Substitutions in an antibody Fv modelled against Pcc1

An arginine on a β-strand marks the binding site on Pcc1, a KEOPS complex subunit from Saliphagus, offering both a charged side chain and a backbone available for pairing. Beside the strand lies a largely hydrophobic helical face. All structures and outcomes here are computed, and none has been checked by experiment.

Target: MTGHERARATIRTAHEDGETIAAAIAPDNTAEMETTVEGREVQTRIARDSTAGLRSTTDDYVVNLAVAIETVALADGTDESEESNDGTTAADDTQS

Starting Fv: VH: EVQLVESGAEVKKPGASVKVSCKASGYINDYGPDHWVRQAPGQRLEWMGWIYFIGGLTKYSQKFQDRVTITRDTSASTAYMELSSLRSEDTAIYYCARLPSYLGVELDGEDPNDASYWGQGTLVTVSS VL: QSALTQPASVSGSPGQSITISCTGTSSYVGRLYYISWFQQHPGKAPKLMLYDVSKRPSGVSSRFSGSKSGNTASLTISGLQAEDEADYYCSSNYFPQPVVFGGGTKLTVL

Computed backbone of the complex, before any changes:
Amino acid sequence: MTGHERARATIRTAHEDGETIAAAIAPDNTAEMETTVEGREVQTRIARDSTAGLRSTTDDYVVNLAVAIETVALADGTDESEESNDGTTAADDTQS
Amino acid sequence: EVQLVESGAEVKKPGASVKVSCKASGYINDYGPDHWVRQAPGQRLEWMGWIYFIGGLTKYSQKFQDRVTITRDTSASTAYMELSSLRSEDTAIYYCARLPSYLGVELDGEDPNDASYWGQGTLVTVSS
Amino acid sequence: QSALTQPASVSGSPGQSITISCTGTSSYVGRLYYISWFQQHPGKAPKLMLYDVSKRPSGVSSRFSGSKSGNTASLTISGLQAEDEADYYCSSNYFPQPVVFGGGTKLTVL
Repeated sequence: MTGHERARATIRTAHEDGETIAAAIAPDNTAEMETTVEGREVQTRIARDSTAGLRSTTDDYVVNLAVAIETVALADGTDESEESNDGTTAADDTQS
Repeated sequence: EVQLVESGAEVKKPGASVKVSCKASGYINDYGPDHWVRQAPGQRLEWMGWIYFIGGLTKYSQKFQDRVTITRDTSASTAYMELSSLRSEDTAIYYCARLPSYLGVELDGEDPNDASYWGQGTLVTVSS
Repeated sequence: QSALTQPASVSGSPGQSITISCTGTSSYVGRLYYISWFQQHPGKAPKLMLYDVSKRPSGVSSRFSGSKSGNTASLTISGLQAEDEADYYCSSNYFPQPVVFGGGTKLTVL
């Protein structure tokens, strides 16, 4: 580097419930990250002293975000009334 | 200007593997995923997978997950898609692409979704 | 099978408006916020026409507009021109889920 420069990224994602996603990732956020929410949009600003540091921090954030999105989707989108959990009907007498 | 340049056309026999490269040149300001999309002659676009440029996190189409591997060489700004156990129905044009996504990494205020970038396409022909 | 359904073809005359639909299953209702539209001329790579349902990239004509209602996203082309004749694909990209493309719609300008 010819001088002292910070590498910066803004990671922007949209969700049905941005507050819930932001809350799910907040425990994993470091001091180099600033997360804000506006409606459906979650923005995380990351700054590091090097591009290598930025890549590492961004990678960690994206992995944590993917887990959070999938976890929230299971909790919100899952009905838990799955038909397979009782396997019940004697309709197998069709022999099917 | 941003360009995605793919490796040249390939002719393969059934059972072989092919590895297509995709080198980014020009200003690239996002750390978003590189996508691989194929199109058999006269057929629809078919998504194969993505690799998140920075962390190497991958997601594959269920159809291809047993045969496709997507990797990257960050120092060369190059992604690779390898498809194994080739069949005649794998004859297609293979594109790398940067597509609009739910996840966008923005550097210095650029909207990563304001454009898409596609390679020129790599024809892979599988014939005996 | 694609979870996004498009008509196989549509046609129109120069100067008319046409609409191409992209219908998701009920499980895709929330994901319709992330619909993109691509135009593909024969022998060419696809070109992005719209993203996030209705946003136009720089350099795309305002004749192209997008909307959604329920589980259907729509691409509307006004002032139809001969060069609009192409295949059009909708696509849904909801990280970290797999990307989906619709089956494509051939637009013919008569």

Heavy- and light-chain residues carry the prefixes H: and L:, and target residues have none. Numbering is sequential along each chain. At the start, CDR-H3 follows the strand from Ala9 past Arg12, while CDR-H1, CDR-H2 and CDR-L3 meet the helical face. Each variant is made from the reference, the best design so far, and compared with it.

(1) H:Leu107 to Thr and L:Gly30 to Asn replace a leucine resting on Ala9 and a glycine grazing Glu16. Computed binding is about the same, and the starting design remains the reference. The threonine only brushes Arg8, and the asparagine finds no lasting partner, suggesting that the leucine's contact is dispensable.

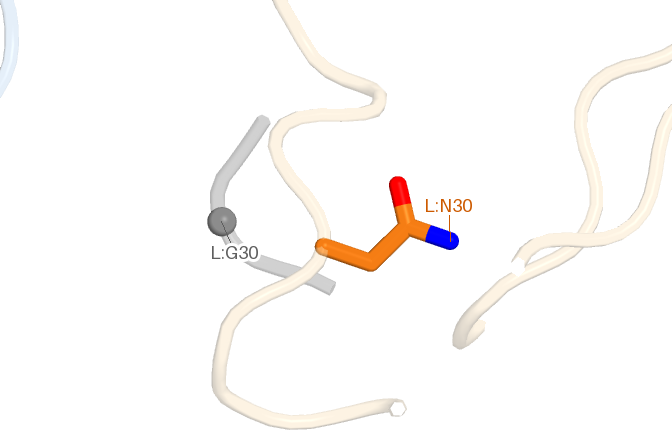
L:Gly30 (gray) to Asn (orange), with the old binder overlaid on the new pose and no target residue (blue in other close-ups) near enough to draw. Each close-up shows one of several predicted models, with close polar atoms joined by dashes; the text goes by what most predictions agree on, which may be fewer bonds.

(2) H:Val105 to Met and H:Leu107 to Phe enlarge side chains lying against Ile11 and Ala9, respectively. Predicted affinity hardly changes, and neither is kept. Both contacts survive and the phenylalanine also reaches Leu54, but the pose shifts and H:Tyr102 loses its packing on Thr13 and Ala14, possibly offsetting any gain.

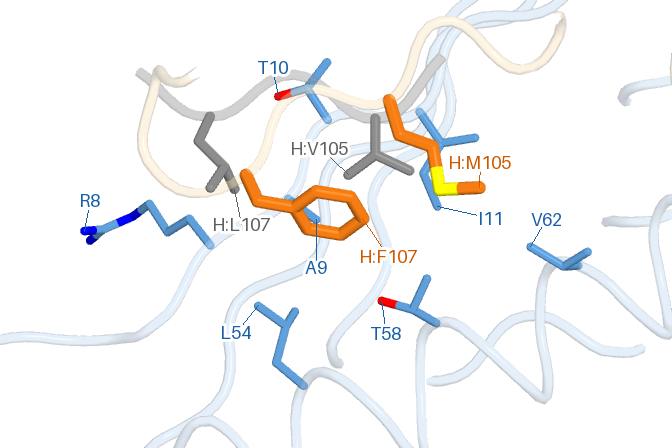
H:Val105 to Met and H:Leu107 to Phe, with Ala9, Ile11 and Leu54.

(3) H:Leu57 to Tyr alters a CDR-H2 residue in marginal contact with Val62. Computed binding goes down, so leucine stays. The variant cannot be placed reliably on the target, leaving the cause uncertain.

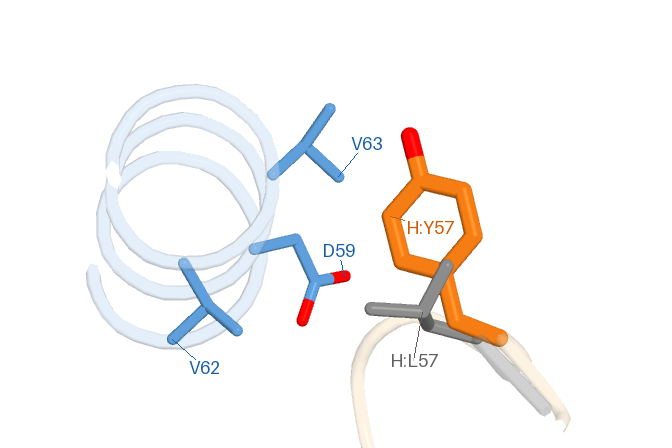
H:Leu57 to Tyr, overlaid on the earlier pose, with Asp59, Val62 and Val63.

(4) H:Leu103 to Val shortens a side chain spanning Thr13 on the strand and Val62 on the helix. The substitution is predicted to be tolerated, but is not adopted. Valine keeps only the Val62 contact, while H:Tyr31 gains a hydrogen bond to the Arg55 backbone, which may compensate.

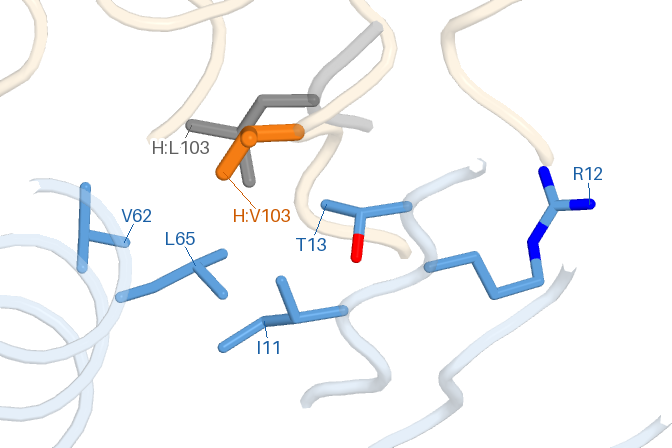
H:Leu103 to Val, with Ile11, Thr13 and Val62.

(5) H:Tyr102 to Leu replaces a residue that lies along Thr13, Ala14 and His15 and hydrogen-bonds to His15 and the Ala14 backbone. The modelled interaction is about as strong, and the reference stands. Leucine still covers Thr13 and Ala14 without either hydrogen bond, so those bonds probably contribute little.

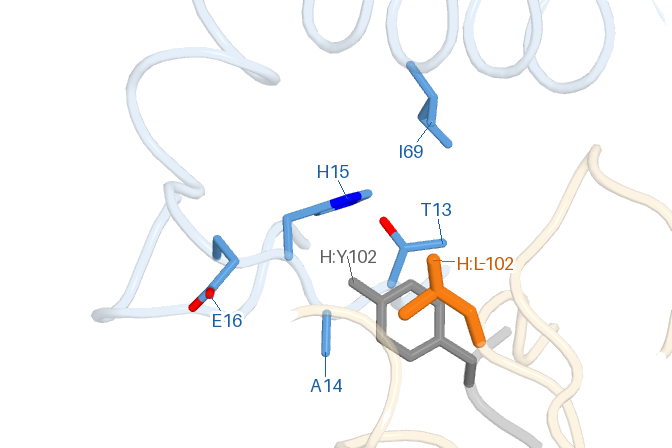
H:Tyr102 to Leu, with Thr13, Ala14 and His15.

(6) H:Gly104 to Tyr and H:Leu107 to Phe change a residue paired with the Arg12 backbone and the one resting on Ala9. Predicted affinity is higher, and this variant becomes the reference. Tyrosine preserves the backbone bond, and phenylalanine bridges Ala9 and Leu54. Broader hydrophobic packing or a stiffer loop could be responsible. Neither substitution is tested alone, and the same phenylalanine brings no net gain in variant 2.

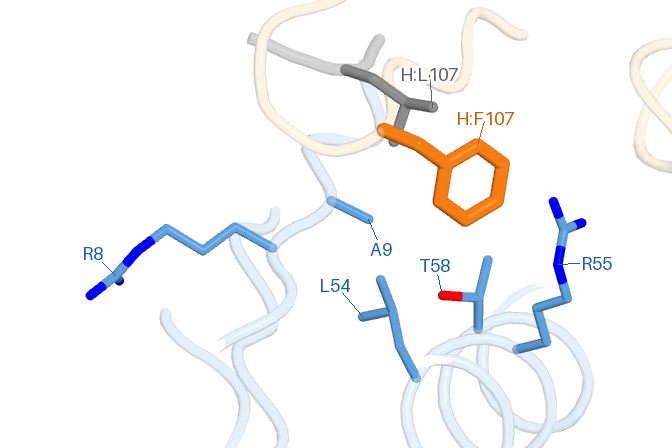
H:Leu107 to Phe, with Ala9, Leu54 and Thr58.

(7) H:Lys59 to Leu removes a CDR-H2 charge that has no persistent target contact. Computed binding drops sharply, and lysine is retained. Leucine has no partner either, but the pose changes and CDR-H3 loses contacts with Arg8, Ala9 and Ile11, pointing to an indirect effect.

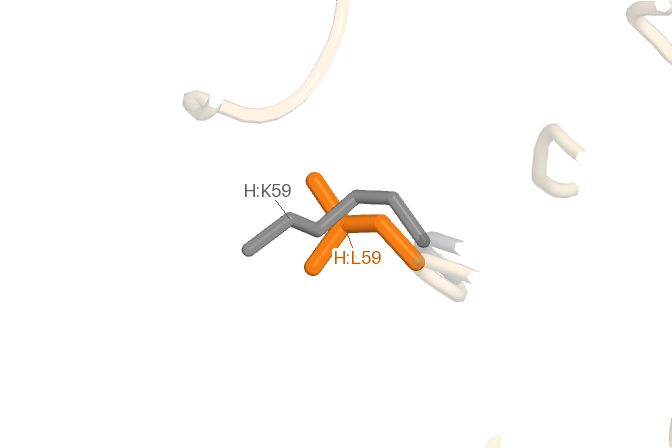
H:Lys59 to Leu, with the old binder overlaid on the new pose and no target residue near enough to draw.

(8) L:Tyr94 to Trp enlarges a CDR-L3 ring that leans on Ile69. The modelled interaction gets much weaker, and the variant is dropped. Tryptophan makes no stable contact, perhaps because the larger ring cannot fit where tyrosine sits.

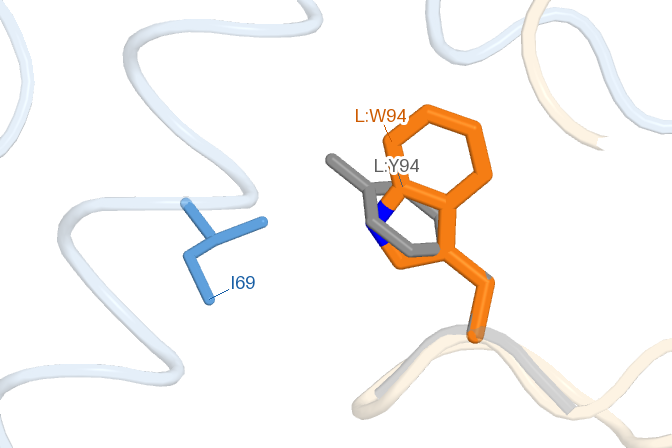
L:Tyr94 to Trp beside Ile69, with the old binder overlaid on the new pose.

(9) H:Asp108 to Asn neutralizes a residue that, in the current reference, hydrogen-bonds to the Arg8 backbone through both main chain and side chain. This is predicted to be damaging, so aspartate stays. Both bonds persist, and the contacts do not explain the loss, although a negative charge near Arg8 may matter.

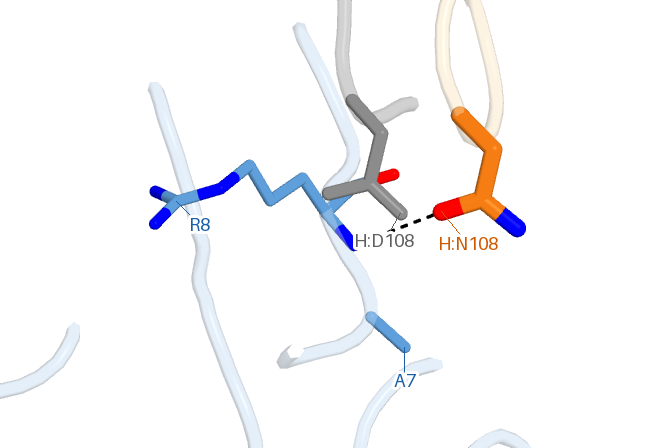
H:Asp108 to Asn beside Ala7 and Arg8, with the old binder overlaid on the new pose.

(10) H:Asp108 to Trp puts a large aromatic group at the same Arg8-bonded position. Predicted affinity is lower, and the reference is unchanged. Tryptophan keeps the backbone pairing and touches Ala7 and Thr51, which apparently does not make up for the lost charge and side-chain hydrogen bond.

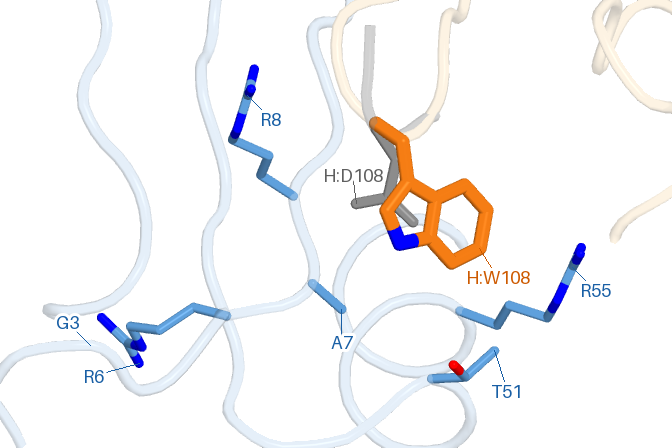
H:Asp108 to Trp, with Ala7, Arg8 and Thr51.

(11) H:Phe107 to Trp and H:Asp108 to Val alter the ring on Ala9 and Leu54 and its Arg8-bonded neighbour. Computed binding goes down, and neither is kept. Tryptophan extends its packing to Arg55, but valine loses both bonds to Arg8. Losing aspartate is a plausible cause given variants 9 and 10, though the two effects are not separated.

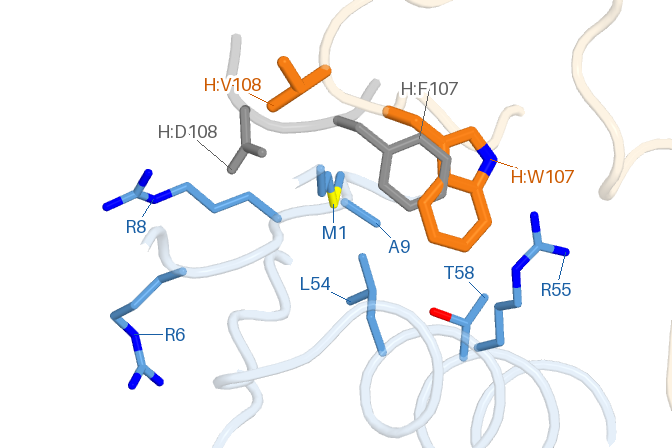
H:Phe107 to Trp and H:Asp108 to Val, with Arg8, Ala9, Leu54 and Arg55.

(12) L:Phe95 to Gly removes a ring seated on Val62 and Ala66. Predicted affinity is far lower, so phenylalanine remains. Glycine merely skims Thr13. Lost burial of the hydrophobic helical patch is the likely reason, perhaps compounded by a looser loop.

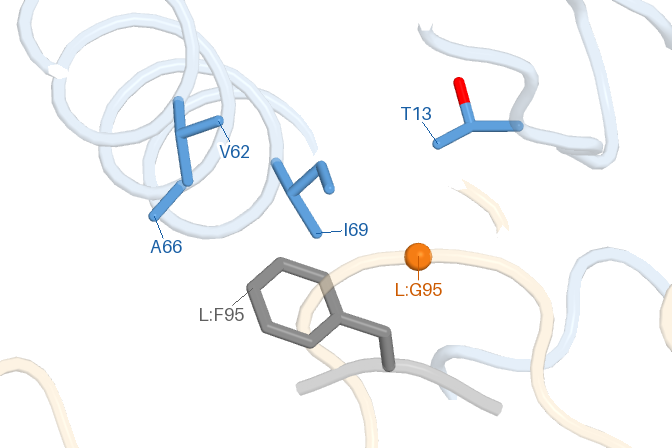
L:Phe95 to Gly, with Thr13, Val62 and Ala66.

(13) L:Pro96 to Leu replaces a residue nestled against Ala66, Ile69 and Glu70. The modelled interaction gets weaker, and proline is kept. Leucine reaches only Ala66, although L:Phe95 gains contacts. Proline's compact, rigid ring probably shapes the loop to the helix.

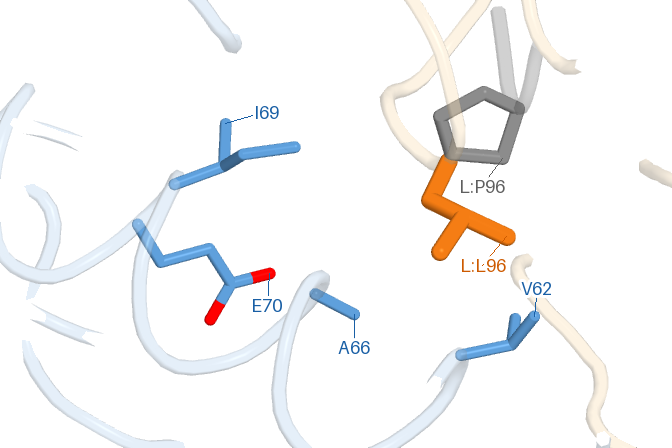
L:Pro96 to Leu, with Ala66, Ile69 and Glu70.

(14) L:Tyr33 to Asp exchanges a CDR-L1 ring lying against Glu16 and Arg40 for a short acid. The substitution is predicted to be damaging and is discarded. Aspartate forms a salt bridge with Arg40, but this may be worth less than the ring's packing, particularly with the acidic Glu16 nearby.

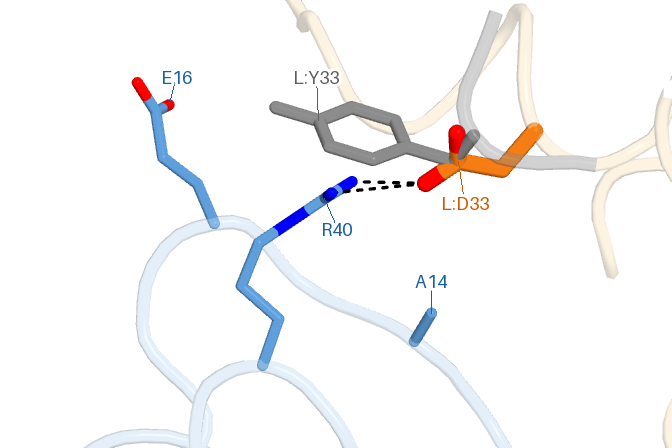
L:Tyr33 to Asp, with Ala14, Glu16 and Arg40.

(15) L:Tyr94 to Asp puts a negative charge in place of the ring on Ile69. Computed binding falls, and the reference stands. Aspartate has no lasting contact, and H:Asp108 loses its backbone pairing with Arg8. Lost packing and repulsion from Glu16 could both contribute.

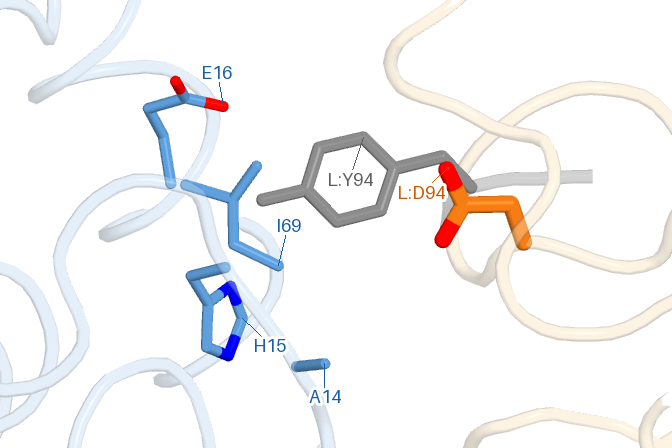
L:Tyr94 to Asp, with His15, Glu16 and Ile69.

(16) L:Tyr94 to Arg puts a positive charge in place of the same ring on Ile69. The substitution is predicted to be advantageous and enters the reference. Arginine trades that packing for a salt bridge with Glu16, while H:Glu106 loses its bridge to Arg12. Charge complementarity would explain why arginine helps where tryptophan and aspartate do not.

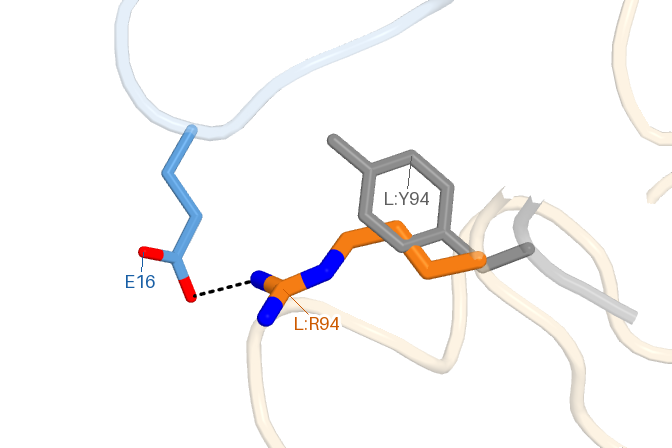
L:Tyr94 to Arg beside Glu16, with the old binder overlaid on the new pose.

(17) H:Leu103 to Ile and H:Asp111 to Leu change the residue spanning Thr13 and Val62 and an acid with no regular target partner. The modelled interaction gets much weaker, and both are rejected. Isoleucine keeps those contacts and adds Ile11, the new leucine stays unengaged, and H:Ile54 leaves Val62. These contacts hardly explain so large a loss; either substitution might disturb the shape of CDR-H3.

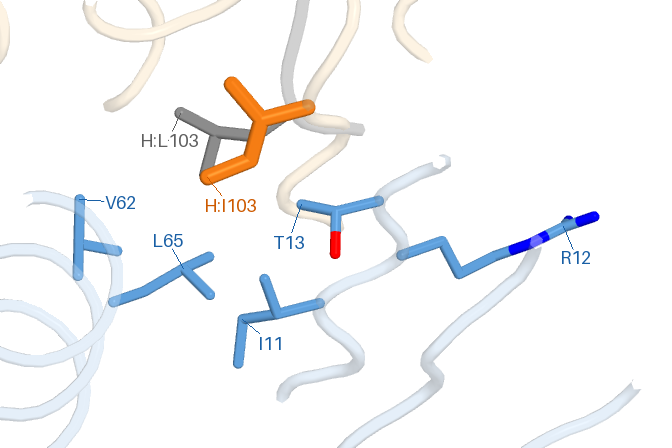
H:Leu103 to Ile, with Ile11, Thr13 and Val62.

(18) H:Tyr102 to Gly removes a ring that by now only grazes Thr13. Computed binding goes up, and the variant becomes the reference. Glycine makes only glancing contact with Arg12, Thr13 and Ala14. Since leucine is neutral here in an earlier background, the gain may come from shedding bulk or freeing the backbone.

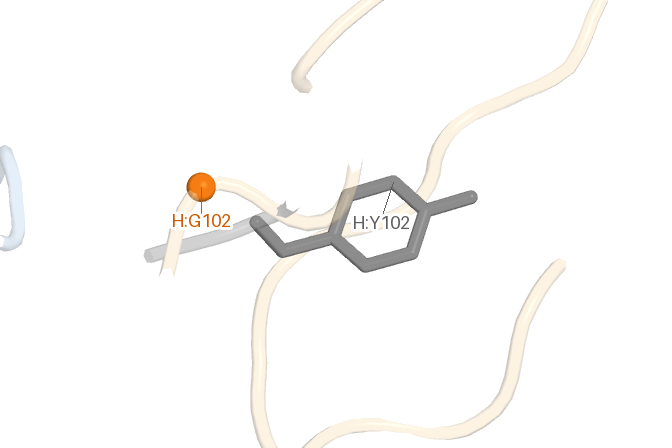
H:Tyr102 to Gly, with the old binder overlaid on the new pose and no target residue near enough to draw.

Variant 18 is the best design overall, combining H:Tyr102 to Gly, H:Gly104 to Tyr, H:Leu107 to Phe and L:Tyr94 to Arg. Its predicted affinity is far higher than that of the starting design, and its interface is modelled with confidence. Here H:Lys59 forms a salt bridge with Glu70 and H:Glu106 regains its bridge to Arg12. The bridge from L:Arg94 to Glu16 is no longer evident, so that explanation remains tentative.

Final Fv: VH: EVQLVESGAEVKKPGASVKVSCKASGYINDYGPDHWVRQAPGQRLEWMGWIYFIGGLTKYSQKFQDRVTITRDTSASTAYMELSSLRSEDTAIYYCARLPSGLYVEFDGEDPNDASYWGQGTLVTVSS VL: QSALTQPASVSGSPGQSITISCTGTSSYVGRLYYISWFQQHPGKAPKLMLYDVSKRPSGVSSRFSGSKSGNTASLTISGLQAEDEADYYCSSNRFPQPVVFGGGTKLTVL

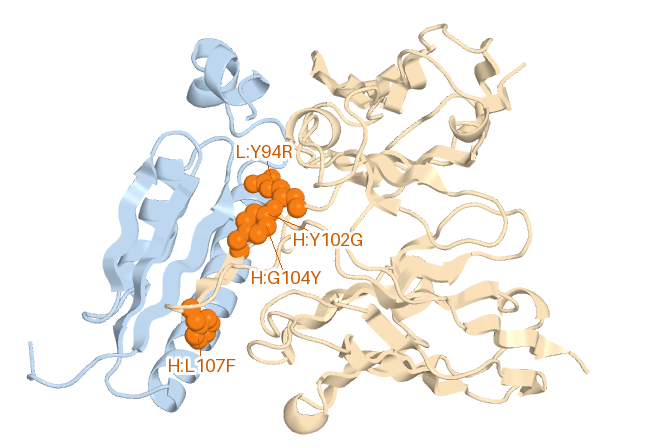
The final complex, with the target in pale blue, the binder in pale orange and side chains that differ from the start as orange spheres.

The predictions favor a binder that pairs with the strand while covering the helical face. H:Tyr104, H:Glu106 and H:Asp108 make backbone bonds to Arg12, Thr10 and Arg8, with aspartate preferred at H:108. Between them, hydrophobic side chains at H:103, H:105 and H:107 cover Thr13 and Val62, Ile11, and Ala9 and Leu54, respectively. The helix is best served by an aromatic ring at L:95 and proline at L:96. Around this core, the models favor glycine at H:102, tyrosine at L:33, and positive charges at L:94 and H:59. They argue against acids at L:33 or L:94, extra bulk at H:57 or L:94, and the combination of isoleucine at H:103 with leucine at H:111. An added contact does not ensure stronger computed binding, and a residue that makes none is not necessarily free to change.